# Stepwise replacements in a minibinder against D,D-heptose 1,7-bisphosphate phosphatase

The target was D,D-heptose 1,7-bisphosphate phosphatase from Actinomycetes.

Target sequence: MLFDRDGTLIRDVPYNGDPDLVEPMPGAIEALHRLRHADVPVAVVTNQSGVAKGLLTPDEMDQVNAKVEELLGPFDAWAICVHDDADGCTCRKPAPGLVIRAAAVLDVSPRDCVVVGDIGRDMEAARAAGARGILVPTQETLREEITQAAEVADDLIDVVDRVLSDAESPVPAAAAPWARAMGWSRW

Starting minibinder sequence: QHNRPSIPFYEDLATGHIIAIVRKGTLELRLDLDGYDEAAVRAFLRANGLPQRDVDRLVRFIERFLAAQ

Predicted starting complex, target first:
């Protein structure tokens, strides 16, 4: 499970450099607890363009991320892009670089990853990496992004319910042709 | 639940080098991974008090991240 930070795991505070303003999204603590109890690896993939814009320092970004780890951690991986759009990097979402790197650290194929975010940029990064994308809208999510998303969930608990339900109902490759075509198997 | 370190990765804007932040409890280490040398990284992590199992796991993560560039 690969999560966006802002608007998904924690309330979005634009360019936040203050760890005291970090607030978990509703259901985030329980969702992560259930995933960890099920031995599902969890990671953070985040754009932090405030660093490139000079609106926060790398040290301030690191302090905010340490608070996220304290409240919601431990995460099995973190991949962070500090670039702005003008920098032309390969990591900033909607490019797939953060998803690919987080999946590599976890020693899993991007095809076996689920990317969870609140905006279309997260869904495009998932698609570009060949991962499953699940949109969890906020008030800041555009209506167009909701209609274009392949999969929309109400909240993080709904996401976890879907993901764990798929894992708990494995189908033997010989018994369900559609499950084999999708690459699902019991281990 | 294990008390294991975290290791965020990002690219430094000034140098273009990959930076890793190793964090465990109150310990915070900044690693510049340009010219990555496994033995030097292992020695640095051990010198800062990380047990061998943490060092082994962190080095695996670094090498996987760098290979995915």
């Amino acid at each position: 499970m690969l999560f966006d930070r802002d608007g998904t795991l924690i309330r979005d505070v634009p360019y936040n450099g203050d760890p005291d303003l970090v607030e978990p999204m509703p259901g985030a603590i329980e969702a992560l607890h259930r995933l960890r109890h099920a031995d599902v690896p969890v990671a953070v993939v985040t754009n932090q363009s405030g660093v490139a814009k000079g609106l926060l320092t790398p040290d301030e970004m690191d302090q905010v991320n340490a608070k996220v780890e304290e409240l919601l951690g431990p995460f099995d991986a973190w991949a962070i892009c500090v670039h702005d759009d003008a920098d032309g990097c390969t990591c900033r979402k909607p490019a797939p670089g953060l998803v690919i790197r987080a999946a590599a650290v976890l020693d899993v194929s991007p095809r076996d990853c689920v990317v969870v975010g609140d905006i279309g940029r997260d869904m495009e990064a998932a698609r570009a990496a060949g991962a499953r994308g699940i949109l969890v809208p906020t008030q800041e999510t555009l209506r167009e992004e909701i209609t274009q998303a392949a999969e929309v969930a109400d909240d993080l608990i709904d996401v976890v319910d879907r993901v764990l339900s798929d894992a708990e109902s494995p189908v033997p490759a010989a018994a369900a042709p559609w499950a084999r075509a999708m690459g699902w198997s019991r281990w | 639940q294990h008390n294991r370190p975290s290791i965020p990765f990002y690219e430094d804007l000034a140098t273009g080098h990959i930076i890793a932040i190793v964090r465990k409890g109150t310990l915070e280490l900044r690693l510049d991974l340009d010219g990555y040398d496994e033995a030097a990284v292992r020695a640095f992590l051990r010198a800062n008090g990380l047990p061998q199992r943490d060092v082994d796991r962190l080095v695996r993560f670094i090498e996987r991240f760098l290979a995915a560039q």

All structures and binding outcomes below are predictions from computer models of the complex, not measurements.

## Step 1: Phe65Asp

Phe65Asp was predicted to destabilize the complex severely. In the starting design, Phe65 on the binder's second helix lay against the target's Arg101 and Val105. With aspartate there, the binder could not be placed reliably. A nearby arginine might seem to invite an acid, but much of an arginine side chain is hydrocarbon, and together with a valine it makes a good surface for a ring. A short, charged aspartate probably could not cover that surface. The starting design remained the parent.

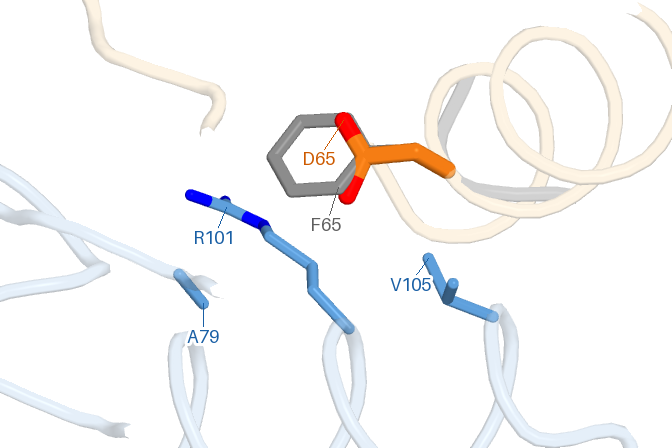
Phe65Asp, overlaid on the parent's pose near target Ala79, Arg101 and Val105, with the old side chain in gray, the new one in orange and target residues in blue. Throughout, dashed lines are the polar contacts of just the one model drawn; the text counts only contacts that most of the models share.

## Step 2: Phe44Lys

Predicted affinity increased with Phe44Lys. This position, in the binder's first helix, had no consistent contact with the target as either phenylalanine or lysine, so the contacts did not explain the gain. An indirect effect on the binder's fold or overall charge was possible. This variant became the parent.

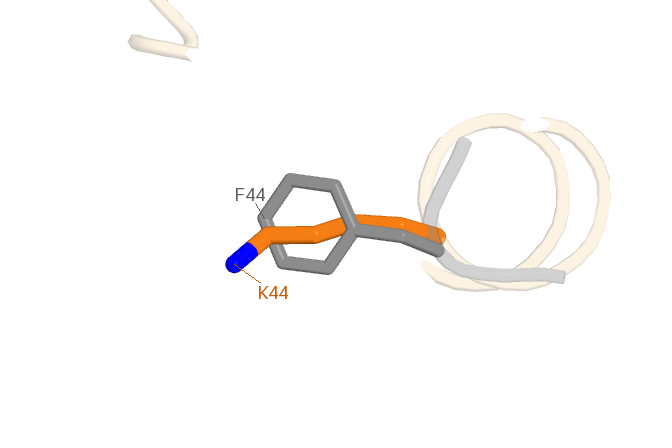
Phe44Lys on the binder, with no target residue near enough to be shown.

## Step 3: Glu11Arg

Glu11Arg gave a much poorer predicted binder. Glu11, on the binder's first strand, had rested against the target's His83, and the arginine variant had no dependable binding pose. Histidine can donate a hydrogen bond to a carboxylate and can carry a positive charge, so a longer, positively charged side chain was plausibly a poor partner for it. Glu11 was kept.

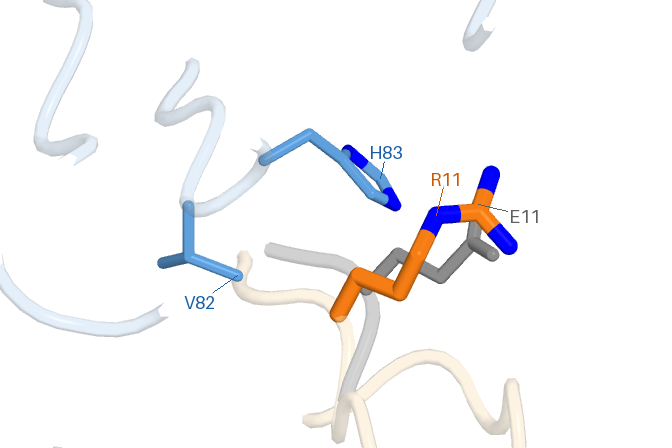
Glu11Arg, superimposed on the parent's pose beside target Val82 and His83.

## Step 4: Phe9Met

Phe9Met was predicted to be harmless, with no real gain either. Phe9, in the first strand, formed backbone hydrogen bonds with the target's Trp78 and Ile80, pairing the binder's strand with one of the target's. Met9 kept the bond to Ile80 but not the one to Trp78, while the binder's Phe65 picked up a contact with target Ala79. Because the pairing used main-chain atoms, a flexible hydrophobic side chain could apparently stand in for the ring. The parent did not change.

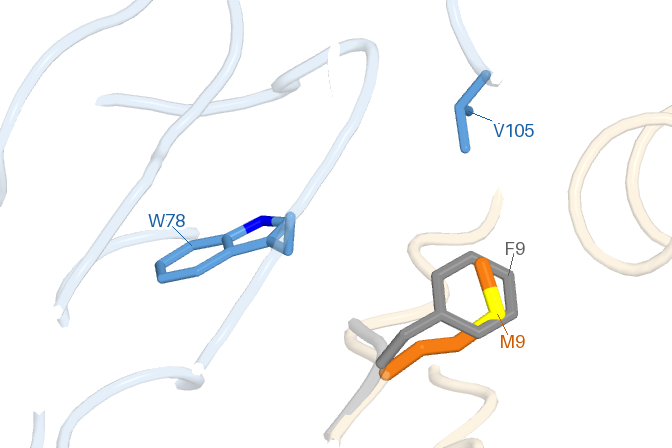
Phe9Met, shown with target Trp78 and Val105.

## Step 5: Ile7Met + Leu13Pro

Together, Ile7Met + Leu13Pro caused a large decrease in predicted affinity. Position 7, in the first strand, only grazed the target's Trp78 before and after. The visible change was in the loop following that strand, where Leu13 had nestled against target Val51, Ala52, Val82 and His83, while proline reached only Val82. Proline is shorter and restricts the backbone, which makes it the likelier cause, but neither replacement was tested alone. Both were discarded.

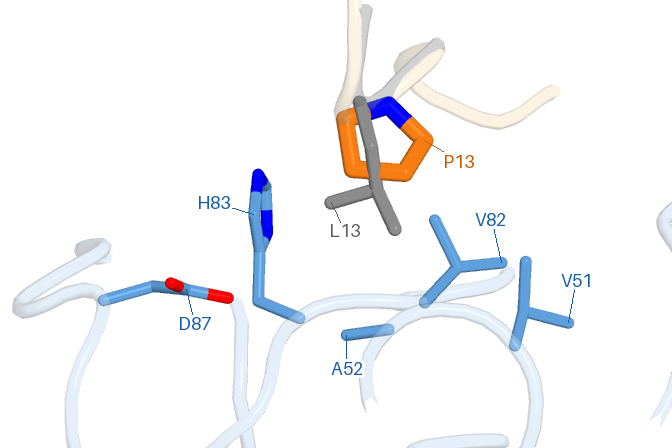
Leu13Pro, shown with target Val51, Ala52, Val82, His83 and Asp87.

## Step 6: Phe9Tyr

Phe9Tyr was predicted to be very harmful. The parent's backbone hydrogen bonds from Phe9 to the target's Trp78 and Ile80 gave way to a model with no trustworthy binding mode. Tyrosine adds only a hydroxyl, yet methionine, a less similar residue, had been tolerated. A reasonable inference is that this side chain occupied a snug, nonpolar space with no room or partner for a polar tip on a rigid ring. Phe9 stayed.

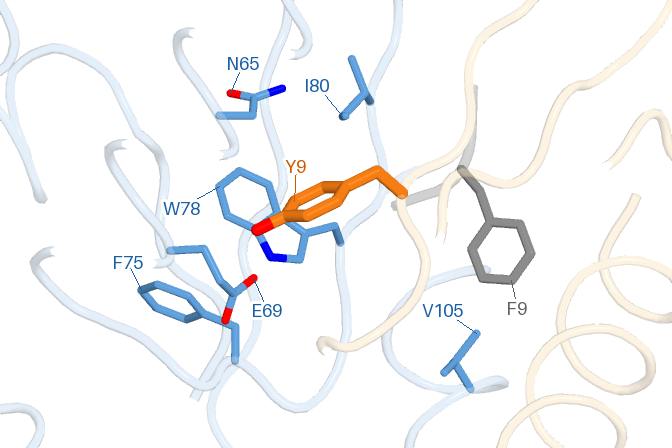
Phe9Tyr, placed on the parent's pose among target Asn65, Glu69, Phe75, Trp78, Ile80 and Val105.

## Step 7: Leu13Lys

With Leu13Lys, the design became a poorer predicted binder. Lysine kept the loop's contact with target Ala52 and reached Asp87, forming a salt bridge, but it gave up leucine's contacts with Val51, Val82 and His83. Salt bridges at a protein surface compete with water, and this one apparently did not repay the loss of hydrophobic packing. The parent kept Leu13.

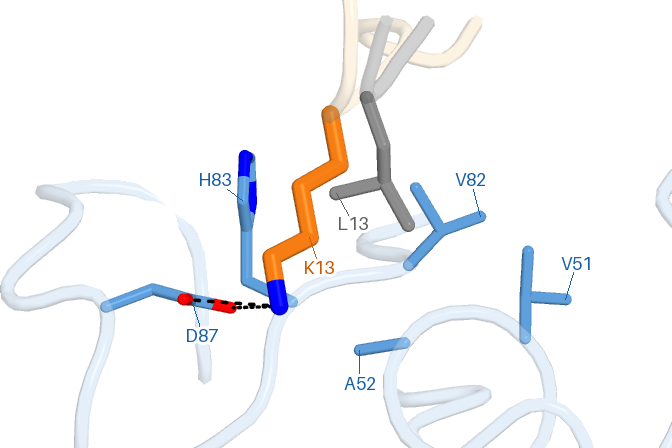
Leu13Lys, with target Val51, Ala52, Val82, His83 and Asp87 around it.

## Step 8: Arg64Glu

Predicted affinity fell steeply with Arg64Glu. From the binder's second helix, Arg64 had lain along the target's Ala104, Val105 and Asp107, hydrogen bonding to the Val105 backbone and forming a salt bridge with Asp107. The glutamate variant did not settle into a credible pose. Reversing the charge both removed those polar interactions and put an acid near Asp107, and this step alone could not show which mattered more. The replacement was dropped.

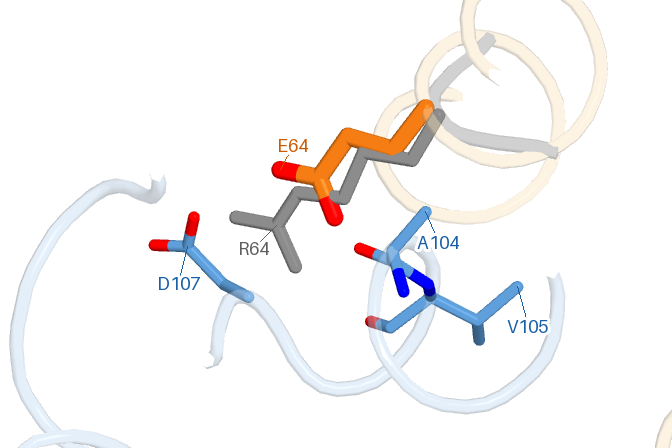
Arg64Glu, overlaid on the parent's pose next to target Ala104, Val105 and Asp107.

## Step 9: Phe65Tyr

Phe65Tyr was predicted to stabilize the complex. Tyrosine lay against the target's Arg101 and Val105 just as phenylalanine had, and no new hydrogen bond appeared, so the contacts did not reveal the source of the gain. Alongside the aspartate result, this suggested that the site favored an aromatic ring, perhaps with a hydroxyl that could face water. The same substitution had been predicted to be very harmful at position 9, which shows how much the surroundings matter. The Tyr65 variant became the parent.

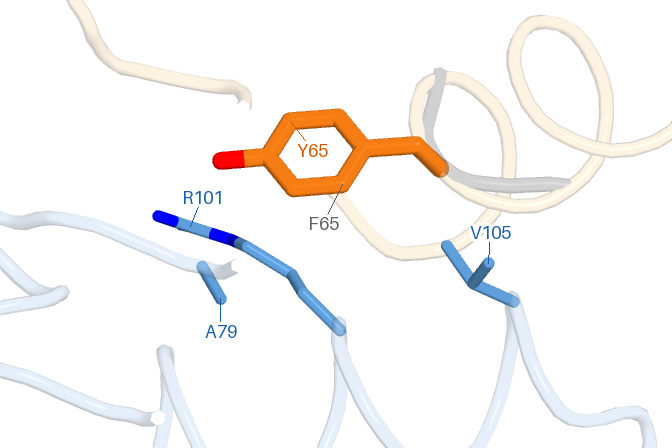
Phe65Tyr, shown with target Ala79, Arg101 and Val105.

## Step 10: Gln1Ser + Pro8Ala

Gln1Ser + Pro8Ala produced a better predicted binder. At the binder's N-terminus, neither the parent's Gln1 nor the new serine held a lasting target contact. In the first strand, Ala8 touched the target's Trp78 as Pro8 had. The gains appeared in their neighbors: binder Ser6 regained a hydrogen bond to target Glu69, and binder Ile7 now leaned on Ala77 and made a backbone hydrogen bond with Trp78.

Proline lacks an amide hydrogen and fits poorly within many strands, so removing it may have let the strands pair more regularly. That remains an inference, since the two replacements were not separated. Both were carried into the new parent.

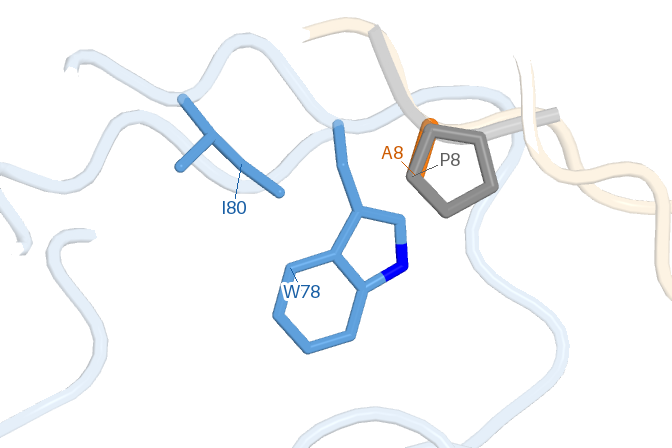
Pro8Ala, beside target Trp78 and Ile80.

## Step 11: Glu11Asp + Leu13Tyr

Predicted affinity was essentially unchanged by Glu11Asp + Leu13Tyr. In this parent, Glu11 both touched the target's His83 and hydrogen bonded to it, whereas the shorter aspartate kept only the touch. Tyr13 lost leucine's contact with target Val51 but retained Ala52, Val82 and His83, and added a contact and hydrogen bond with Asp87. Unlike lysine or proline, the ring still covered most of the patch. Gains and losses may have offset each other, and the pair was not adopted.

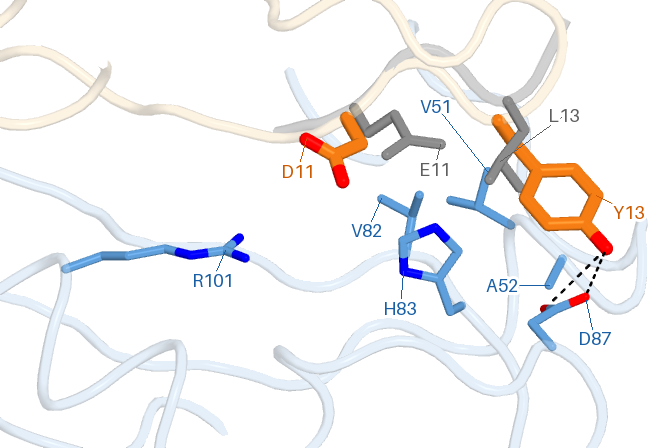
Glu11Asp + Leu13Tyr, shown with target Val51, Ala52, Val82, His83, Asp87 and Arg101.

## Step 12: Pro5Phe + Arg57Phe

Pro5Phe + Arg57Phe was predicted to destabilize the complex greatly. Pro5, in the loop before the binder's first strand, had only brushed the target's Phe75, while Arg57 in the second helix had formed a salt bridge with Asp76. With both phenylalanines, no reliable pose emerged. Losing the charge partner of Asp76 was one plausible cause, and a bulky ring disturbing the entry to the strand was another. The step could not distinguish them, and the parent was retained.

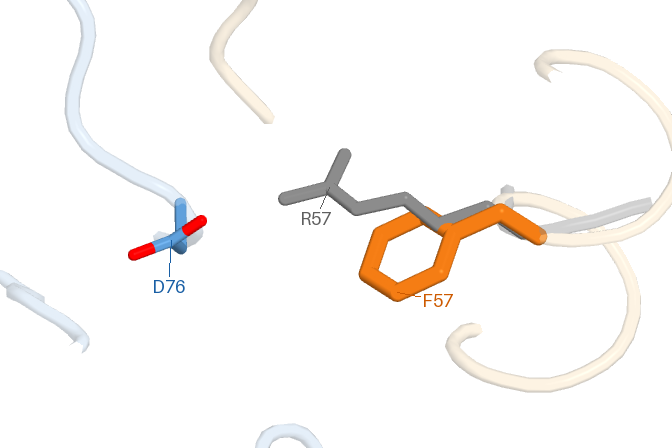
Arg57Phe, superimposed on the parent's pose near target Asp76.

## Step 13: Gln69Glu

Gln69Glu was predicted to be neutral. The binder's C-terminal glutamine had rested on the target's Arg101, and glutamate made only glancing contact with it. Despite the opposite charges, no salt bridge formed, possibly because the end of the chain was mobile and exposed to water. Gln69 remained in the parent.

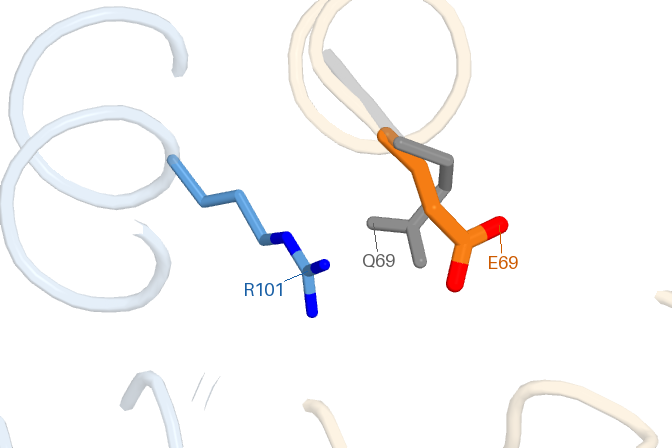
Gln69Glu, next to target Arg101.

## Step 14: Ile7Tyr

Ile7Tyr made the design a far poorer predicted binder. Tyrosine preserved the backbone hydrogen bond to the target's Trp78 but lost isoleucine's contact with Ala77. Further along the strand, binder Tyr10 lost its contact and hydrogen bond with target Asp62, and binder Glu11 lost its hydrogen bond to His83. These distant losses suggested that the larger ring had shifted the strand against the target, where the compact, beta-branched isoleucine had fitted well. Ile7 was kept.

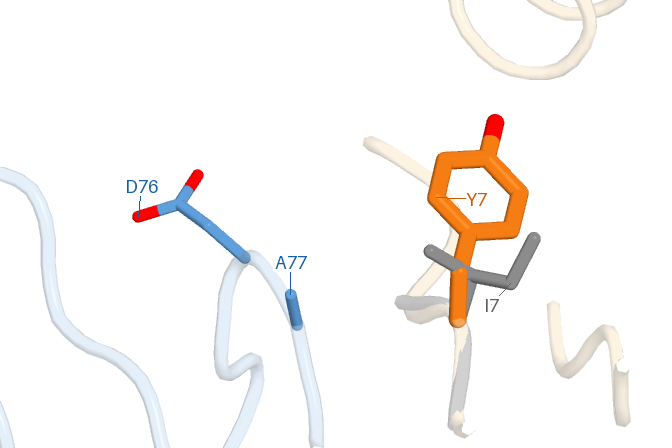
Ile7Tyr, shown with target Asp76 and Ala77.

## Step 15: Gln52Glu + Arg64Gly

The combination Gln52Glu + Arg64Gly was predicted to be harmless. Position 52, in the binder's second helix, had no stable target contact with either residue. Gly64 came only lightly against the target's Ala104 and Val105, and arginine's salt bridge to Asp107 and hydrogen bond to the Val105 backbone were gone. Those interactions therefore looked dispensable, although compensation by Glu52 could not be excluded. With no gain, the parent stood.

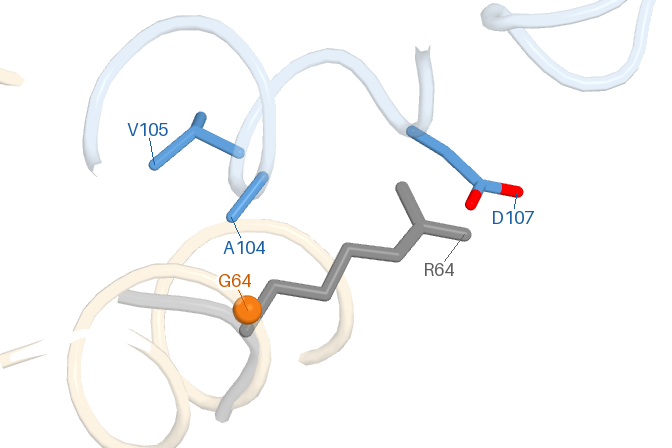
Arg64Gly, facing target Ala104, Val105 and Asp107.

## Step 16: Arg64Asn

Arg64Asn left predicted affinity about where it was. Asparagine touched the target's Ala104 and hydrogen bonded to its backbone, in place of arginine's wider reach to Val105 and Asp107. This single replacement showed more directly that the modeled complex could do without the salt bridge. The large loss with glutamate was thus more likely due to a negative charge near Asp107, though that test used an earlier parent. Arg64 stayed.

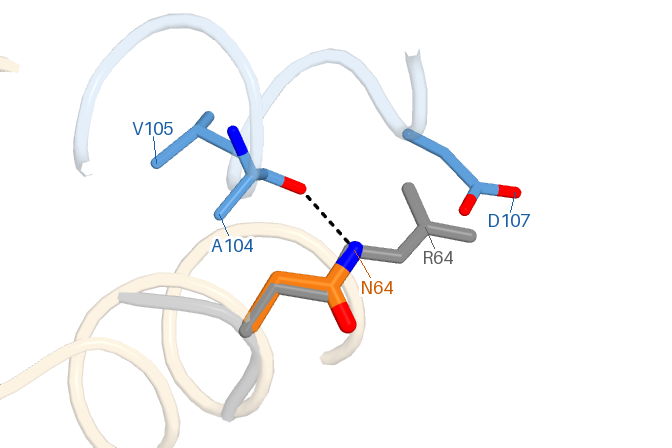
Arg64Asn, shown with target Ala104, Val105 and Asp107.

## Step 17: Glu11Arg

Glu11Arg, now made in the updated parent, was predicted to be very harmful. This time the model gave a pose to inspect. Arginine merely skimmed the target's Val82 and His83, the glutamate's hydrogen bond to His83 was lost, and the neighboring binder Tyr10 no longer touched or hydrogen bonded to target Asp62. As in step 3, a long, positive side chain seemed ill suited to this end of the strand. The parent was unchanged.

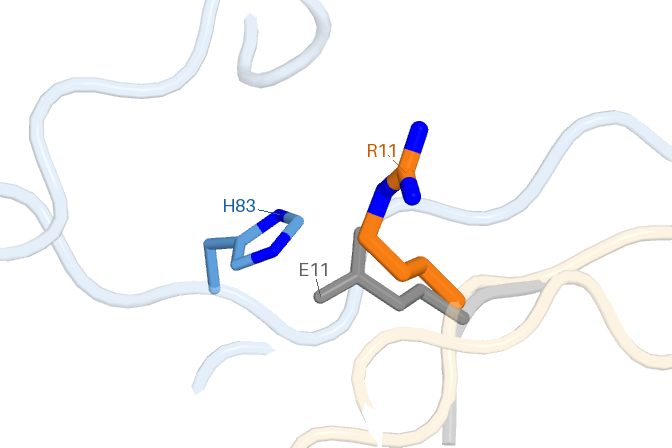
Glu11Arg, beside target His83.

## The final design and what this target wants

The best design was the parent from step 10, carrying Gln1Ser + Pro8Ala + Phe44Lys + Phe65Tyr. It was a much better predicted binder than the starting design, and its interface was modeled with confidence.

Final minibinder sequence: SHNRPSIAFYEDLATGHIIAIVRKGTLELRLDLDGYDEAAVRAKLRANGLPQRDVDRLVRFIERYLAAQ

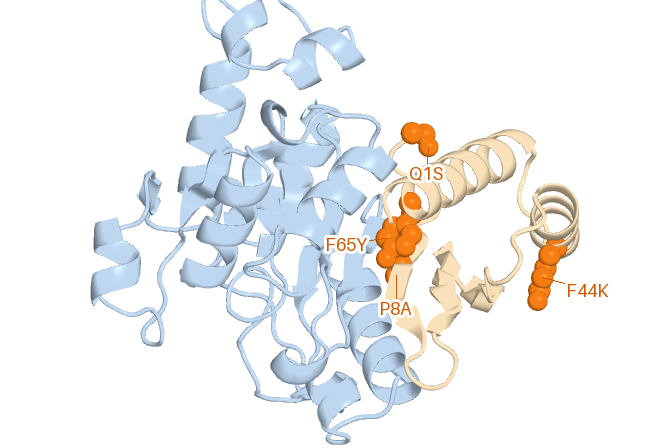
The whole final complex, with the target in pale blue, the binder in pale orange and the side chains that differ from the start as orange spheres.

The predictions favored a binder strand paired with the target's Trp78 and Ile80 through the backbones of binder residues 7 and 9. They preferred isoleucine to tyrosine at position 7, and accepted phenylalanine or methionine, but not tyrosine, at position 9. Alanine in place of proline at position 8 accompanied fuller pairing. Binder Tyr10, never varied, spanned target Pro58, Met61, Asp62, Ile80 and Val82.

Beyond that, the models favored an acid at binder position 11 against target His83, and a sizable hydrophobic residue at position 13 over Val51, Ala52 and Val82. Leucine served there, and tyrosine was tolerated alongside Asp11. On the second helix, position 65 favored an aromatic ring against target Arg101 and Val105, with tyrosine the best tried. Binder Arg4 and Arg57 formed salt bridges with target Asp76, though neither was tested alone. Positions 64 and 69 were more forgiving, and Lys44 was favored without touching the target.

The predictions argued against arginine at binder position 11, lysine and probably proline at 13, glutamate at 64 and aspartate at 65. Overall, they favored preserving the paired strand and well-fitted hydrophobic contacts over adding surface salt bridges.